# A nanobody against a Rhizobacter DUF4440 protein

The target was a DUF4440 domain-containing protein from an unclassified Rhizobacter, possibly just one domain of the full protein.

Target sequence: MTPDAWNFPSADERQRIDAVLETYTSSVSAGDSQRFESQLLDLKIPFSGVWSELPASANLVTIQDYAGFRKSIFESGKQFKQRFSNIRIEQVGSVAQVSLDYETALKDAAFDGKGWKVLHLLKVDGRWKIASEFFTRYPR

Starting nanobody: QVQLVESGGGLVQVGGSLRLSCVVSGSDFSNSDVGWYRQAPGKRREMVADIFYFGFRDYAGSVKGRFTISRDNAKKTSYLQMNNVKPEDTGVYYCRLNSDGTYWGQGTQVTVSS

Backbone model:
Amino acid sequence: MTPDAWNFPSADERQRIDAVLETYTSSVSAGDSQRFESQLLDLKIPFSGVWSELPASANLVTIQDYAGFRKSIFESGKQFKQRFSNIRIEQVGSVAQVSLDYETALKDAAFDGKGWKVLHLLKVDGRWKIASEFFTRYPR
Amino acid sequence: QVQLVESGGGLVQVGGSLRLSCVVSGSDFSNSDVGWYRQAPGKRREMVADIFYFGFRDYAGSVKGRFTISRDNAKKTSYLQMNNVKPEDTGVYYCRLNSDGTYWGQGTQVTVSS
Repeated sequence: MTPDAWNFPSADERQRIDAVLETYTSSVSAGDSQRFESQLLDLKIPFSGVWSELPASANLVTIQDYAGFRKSIFESGKQFKQRFSNIRIEQVGSVAQVSLDYETALKDAAFDGKGWKVLHLLKVDGRWKIASEFFTRYPR
Repeated sequence: QVQLVESGGGLVQVGGSLRLSCVVSGSDFSNSDVGWYRQAPGKRREMVADIFYFGFRDYAGSVKGRFTISRDNAKKTSYLQMNNVKPEDTGVYYCRLNSDGTYWGQGTQVTVSS
């Protein structure tokens, strides 16, 4: 890393942020809303995005907070699995931005396609918390 | 007040096609999950298809590959495209909305004739 790159985490901060991301996917996969919510700054944070469709006129634009995610992921009666890859982290002080690829499927199904997700994190009382999420799906 | 109004039901021949519509009012439709359920006489209501606010779709095994759920958030409408219908697809089809609660429409009858 060059000396003029101020926006990268230390190894320790990277590990702490990685733990948040691991809790994200493991909680989704376990259906554990309480554990998932422990990583959130607030239950009313943005969870917004666009789900790409073909044709483009069918794209679903969502302006939503966490309550919608909770209802769909934890309260729908469906069991999901999720994994992250290609994680990139930028951090300055108590603010971090994370971008990543994600895959979601029903527990007994194969993953089918990838999405891209951006998270904003804030460090509060020594702990990283998720403050917002934006998501979309890669074109096929 | 949340209201769901299904339409598009009717008589369809085996192998034919039919499109159901569910128009939603009084809710934040674009941020809600929408589903289609059906009930044959003497049977329990069963899931046919769900579409989540983030676009993920789930189908009952018996309709996968034949039915397609979609939504138009600008029109607050969900569609169920039923292709290659079979006699076992006969029943009352209900729209379901998951928003600040769970809401159901009144249903639309689909009858598949040979």

The target's site combined a helical stretch around Ser72, strands bearing Phe80, Leu106 and Phe135, and loops carrying Trp51, Gln64 and Lys78. The nanobody met it mostly through CDR2, with help from CDR1 and CDR3. Numbering is sequential along each chain, not by an antibody scheme. All structures and effects on binding were computed, not measured in an experiment.

## CDR2 and the CDR3 edge

Phe54Ser + Ser99Lys was predicted to bind far worse than the starting nanobody. Binder Phe54 had packed against target Trp51, Ser72, Ile73 and Phe135, while the backbone of Ser99 hydrogen-bonded to target Lys71. The variant could not be placed reliably. Stripping a ring from a hydrophobic patch or bringing two lysines together could each have been responsible.

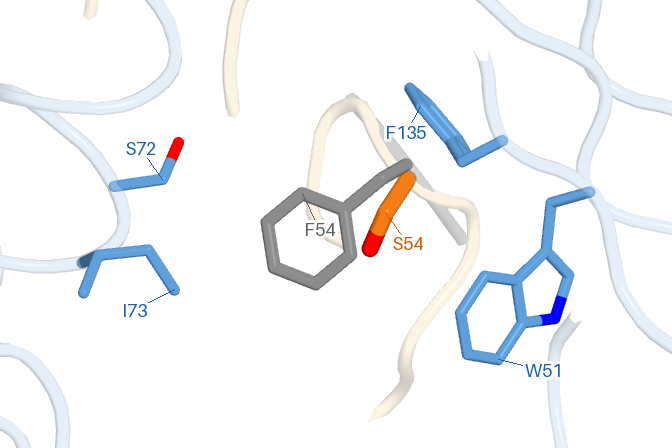
Phe54Ser laid onto the earlier pose by target Trp51, Ser72, Ile73 and Phe135, with the old side chain gray, the new orange and target residues blue. Each close-up shows one of several predicted models, with close polar atoms joined by dashes; the discussion ignores those that don't recur across predictions.

The Asp50Gly variant was expected to bind far less tightly than the start. Binder Asp50 had formed a salt bridge with target Lys78, and with glycine no dependable pose emerged. The lost charge pair was a likely cause, though glycine may also have loosened CDR2.

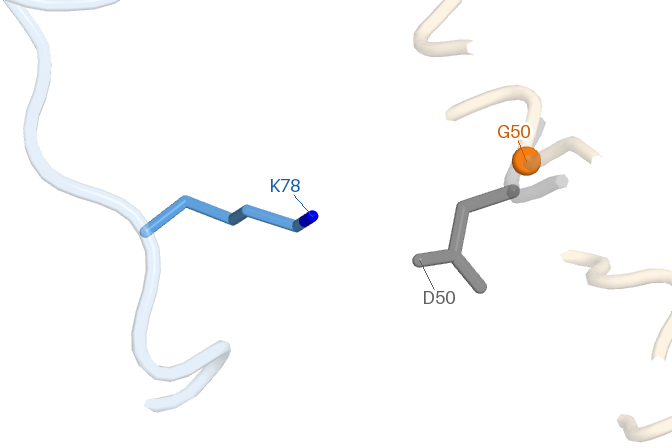
Asp50Gly beside target Lys78.

In silico, Asp50Gln + Gly55Arg sharply lowered affinity. Glutamine could not replace the charge facing target Lys78, and arginine added bulk where binder Gly55 had only grazed target Trp51. The binding mode became uncertain. The swaps were not separated, but both designs lacking Asp50 had fared similarly.

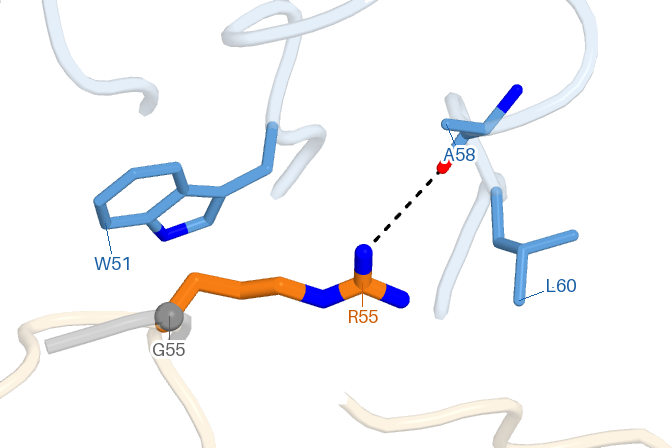
Gly55Arg near target Trp51, Ala58 and Leu60.

With Phe56Trp, modelled binding came out far weaker than for the start. Binder Phe56 had rested on target Phe80, Ala105 and Leu106, whereas the tryptophan variant found no convincing position. This hydrophobic patch probably lacked room for a double ring.

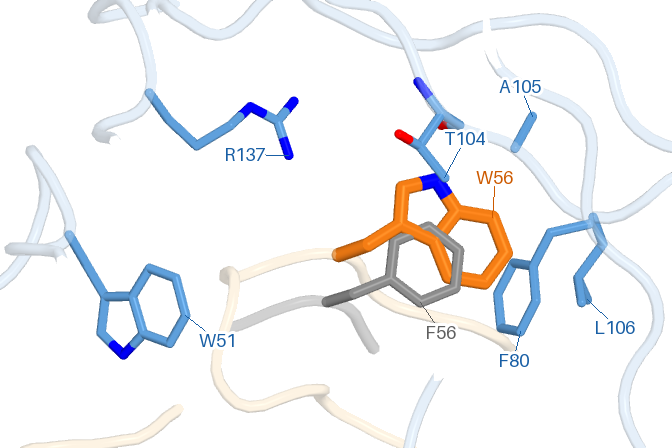
Phe56Trp among target Trp51, Phe80, Thr104, Ala105, Leu106 and Arg137.

## The Gln64 loop and the Trp51 side

In the modelled complex, the Asn31Thr variant bound about as favorably as the start and was not kept. Binder Asn31 had hydrogen-bonded to the backbone of target Ile63 and packed against Gln64. Threonine retained only the packing, suggesting that the bond contributed little.

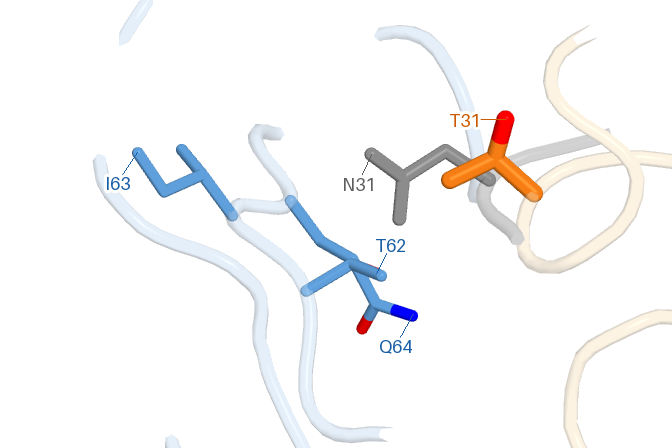
Asn31Thr beside target Thr62, Ile63 and Gln64.

Gly55Trp was predicted to bind worse than the start. Where glycine had scarcely reached target Trp51, the new ring packed against it and Arg137, but the nanobody shifted. Binder Phe52 traded target Ser76 for Leu106, and binder Tyr53 traded Gln64 and Gly68 for Ile73. The added bulk seemed to push its neighbors into a poorer fit.

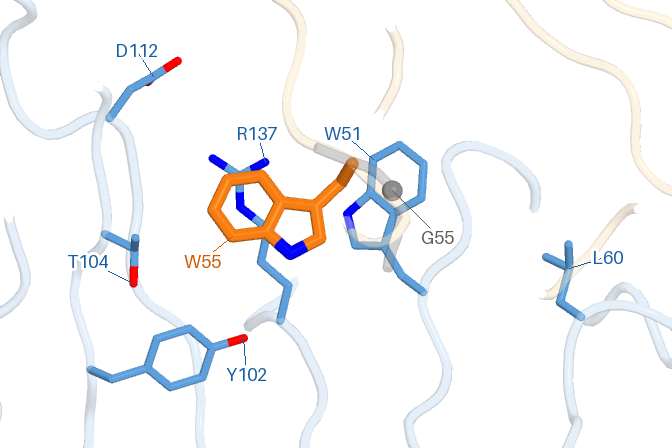
Gly55Trp near target Trp51, Leu60, Tyr102, Thr104, Asp112 and Arg137.

The Ser30Thr + Tyr53Phe variant was expected to bind less tightly than the start. Binder residue 30 went from brushing target Thr62 to bonding with Gln64 through its backbone. Residue 53, now without a hydroxyl, lost its hydrogen bond to the target Phe69 backbone and its packing on Gln64, while gaining Phe135 and a backbone bond to Trp51. The missing hydroxyl may have mattered, but neither swap was tested alone.

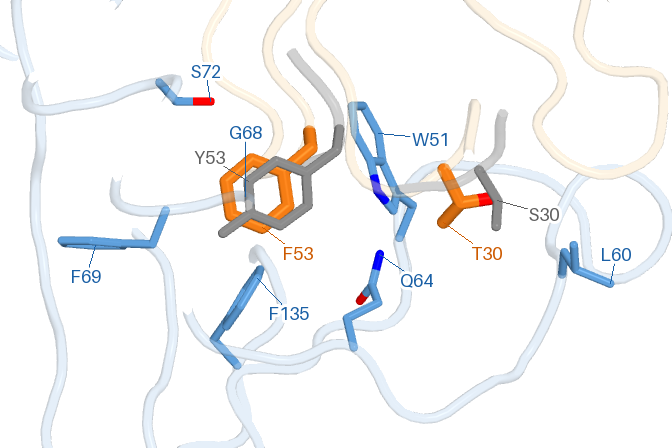
Ser30Thr + Tyr53Phe with target Trp51, Leu60, Gln64, Gly68, Phe69, Ser72 and Phe135.

## Around Phe80 and Lys78

In silico, Phe56Leu raised affinity and became the best design so far. Leucine kept target Phe80 and Ala105 and touched Thr104 instead of Leu106. Binder Tyr53 and framework Arg71 gained contacts with target Trp51, while binder Phe52 left Ser76. Given the tryptophan result, a smaller hydrophobic side chain apparently let the loop settle better.

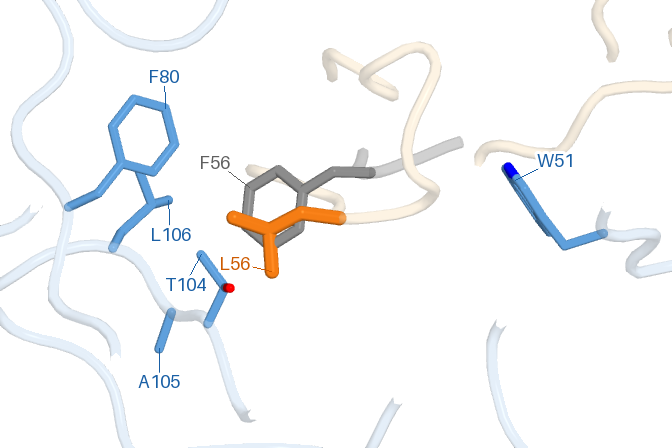
Phe56Leu among target Trp51, Phe80, Thr104, Ala105 and Leu106.

With Phe52Asp, computed binding came out far weaker than for the Leu56 design. Binder Phe52 had lain against target Lys78 and Phe80, and aspartate left the complex poorly defined. Despite the nearby lysine, a short acid may have been costly to bury near binder Asp50 and Asp58.

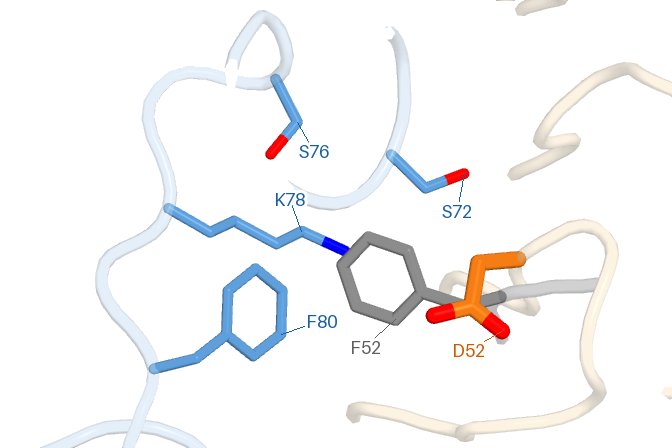
Phe52Asp by target Ser72, Ser76, Lys78 and Phe80.

In the models, the Phe52Leu variant bound about as well as the best design so far and was set aside. Leucine preserved the packing on target Lys78 and Phe80, so an aromatic ring seemed unnecessary here.

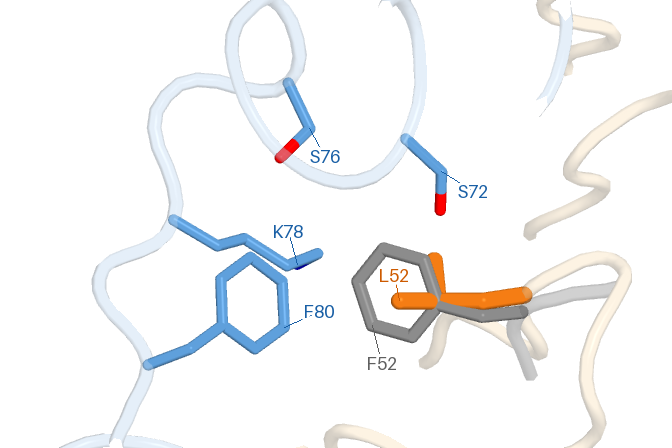
Phe52Leu by target Ser72, Ser76, Lys78 and Phe80.

Phe52Trp was predicted to bind worse than the best design so far. Tryptophan kept target Lys78 and Phe80, and also packed on Ser72 and hydrogen-bonded to its backbone. Binder Tyr53 lost target Gln64, but that had also happened with leucine, so the contacts did not explain the decline.

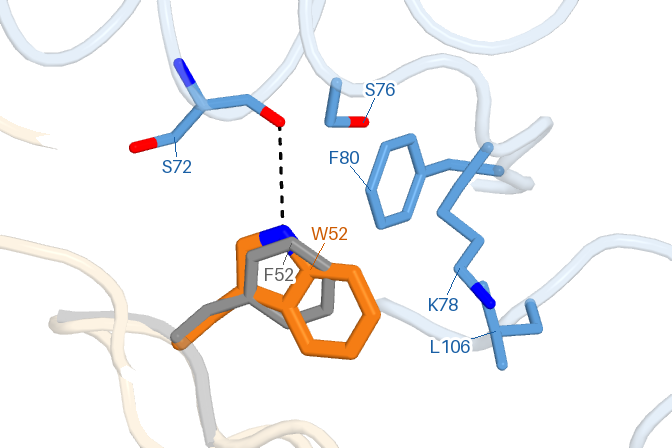
Phe52Trp by target Ser72, Ser76, Lys78, Phe80 and Leu106.

The Phe52Arg variant was expected to bind more tightly and became the best design so far. Arginine gave up the packing on target Lys78 and Phe80 and hydrogen-bonded to the Ser72 backbone. Binder Asn31 gained contacts with target Ile63, and binder Asp33 with Ser72. Tryptophan had also bonded to that backbone, so arginine's advantage may have been its flexibility, or a charge that complemented the binder's nearby aspartates.

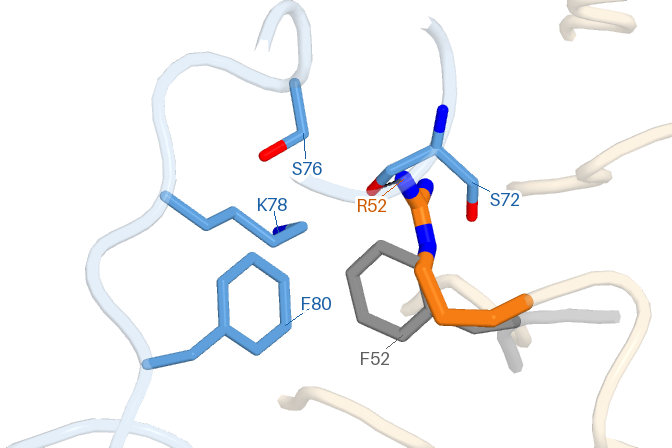
Phe52Arg by target Ser72, Ser76, Lys78 and Phe80.

## The Ser72 helix and its neighboring loop

In silico, Asp33His + Ser99Trp greatly lowered affinity relative to the Leu56, Arg52 design. Binder Asp33 had hydrogen-bonded to target Ser72, and the Ser99 backbone to target Lys71. No trustworthy arrangement was found with the two rings, either of which might have crowded the helix.

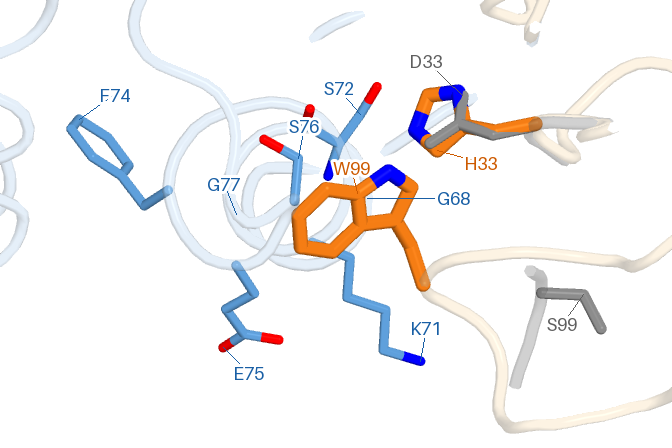
Asp33His + Ser99Trp laid onto the earlier pose by target Gly68, Lys71, Ser72, Phe74, Glu75, Ser76 and Gly77.

With Asp33Thr, predicted binding came out far weaker than for the best design so far, and the pose was again unresolved. Threonine is small and can hydrogen-bond, so the position facing target Ser72 seemed to need aspartate's particular charge or geometry.

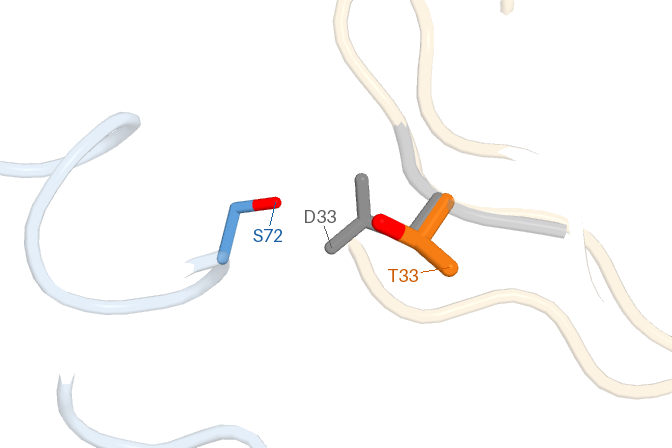
Asp33Thr laid onto the earlier pose beside target Ser72.

In the modelled complex, Asn31Ser + Ser99Gly bound more favorably and became the best design so far. Binder Asn31 had contacted target Thr62, Ile63 and Gln64, while serine kept only a backbone bond to Gln64. Gly99 retained the backbone bond to target Lys71. Framework Asp72 gained target Leu54, and binder Tyr53 lost its bond to Trp51. Smaller side chains may have eased the fit, though neither swap could be credited alone.

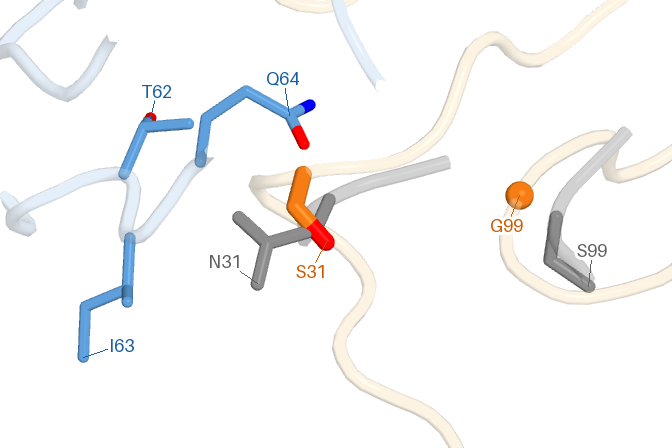
Asn31Ser + Ser99Gly, with target Thr62, Ile63 and Gln64.

Tyr53Asn + Gly99Ser was predicted to bind far worse than the best design so far. Binder Tyr53 had packed against target Thr62, Gln64, Phe69, Ser72 and Phe135, but asparagine only skimmed Gly68 and Ser72. Residue 99 lost its bond to target Lys71, and binder Ser30, Ser31 and Arg71 lost backbone bonds too. Since earlier designs had tolerated Ser99, the missing ring was the likelier cause.

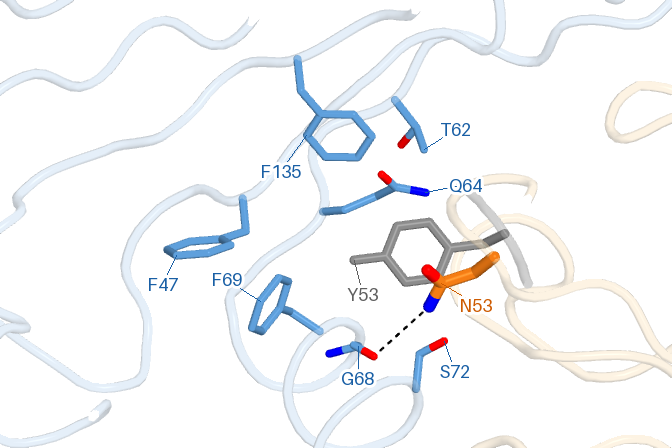
Tyr53Asn among target Phe47, Thr62, Gln64, Gly68, Phe69, Ser72 and Phe135.

## What the target wants

The best design overall carried Asn31Ser + Phe52Arg + Phe56Leu + Ser99Gly. It had a confidently modelled interface and was predicted to bind far better than the start.

Final nanobody: QVQLVESGGGLVQVGGSLRLSCVVSGSDFSSSDVGWYRQAPGKRREMVADIRYFGLRDYAGSVKGRFTISRDNAKKTSYLQMNNVKPEDTGVYYCRLNGDGTYWGQGTQVTVSS

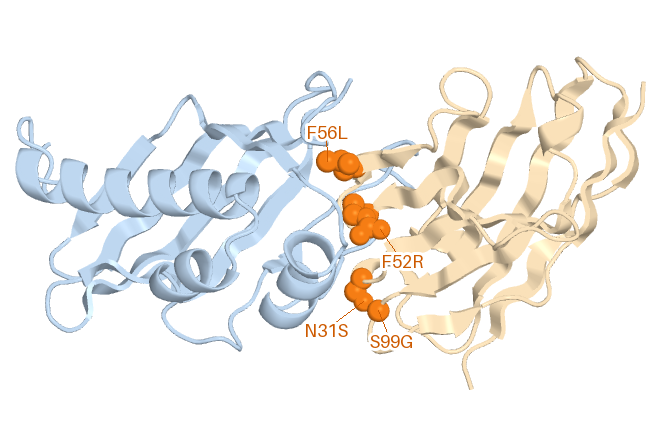
The final complex, with the target pale blue, the binder pale orange and side chains changed from the start as orange spheres.

The predictions favored a hydrophobic center in CDR2: tyrosine at binder 53 against target Phe69 and Phe135, phenylalanine at 54 against Ile73 and Phe135, and leucine at 56 against Phe80 and Leu106. The evidence for 53 and 54 came from paired swaps.

Around that center, they favored aspartate at binder 33 for target Ser72, aspartate at 50 for Lys78, and arginine at 52 for the Ser72 backbone. Salt bridges from binder Arg57 to target Glu53 and from Asp58 to Lys78 were present but never varied. Small residues at 31 and 99, taken together, suited edges held by backbone bonds.

The predictions argued against tryptophan at 52, 55 or 56, aspartate at 52, and giving up the acids at 33 or 50.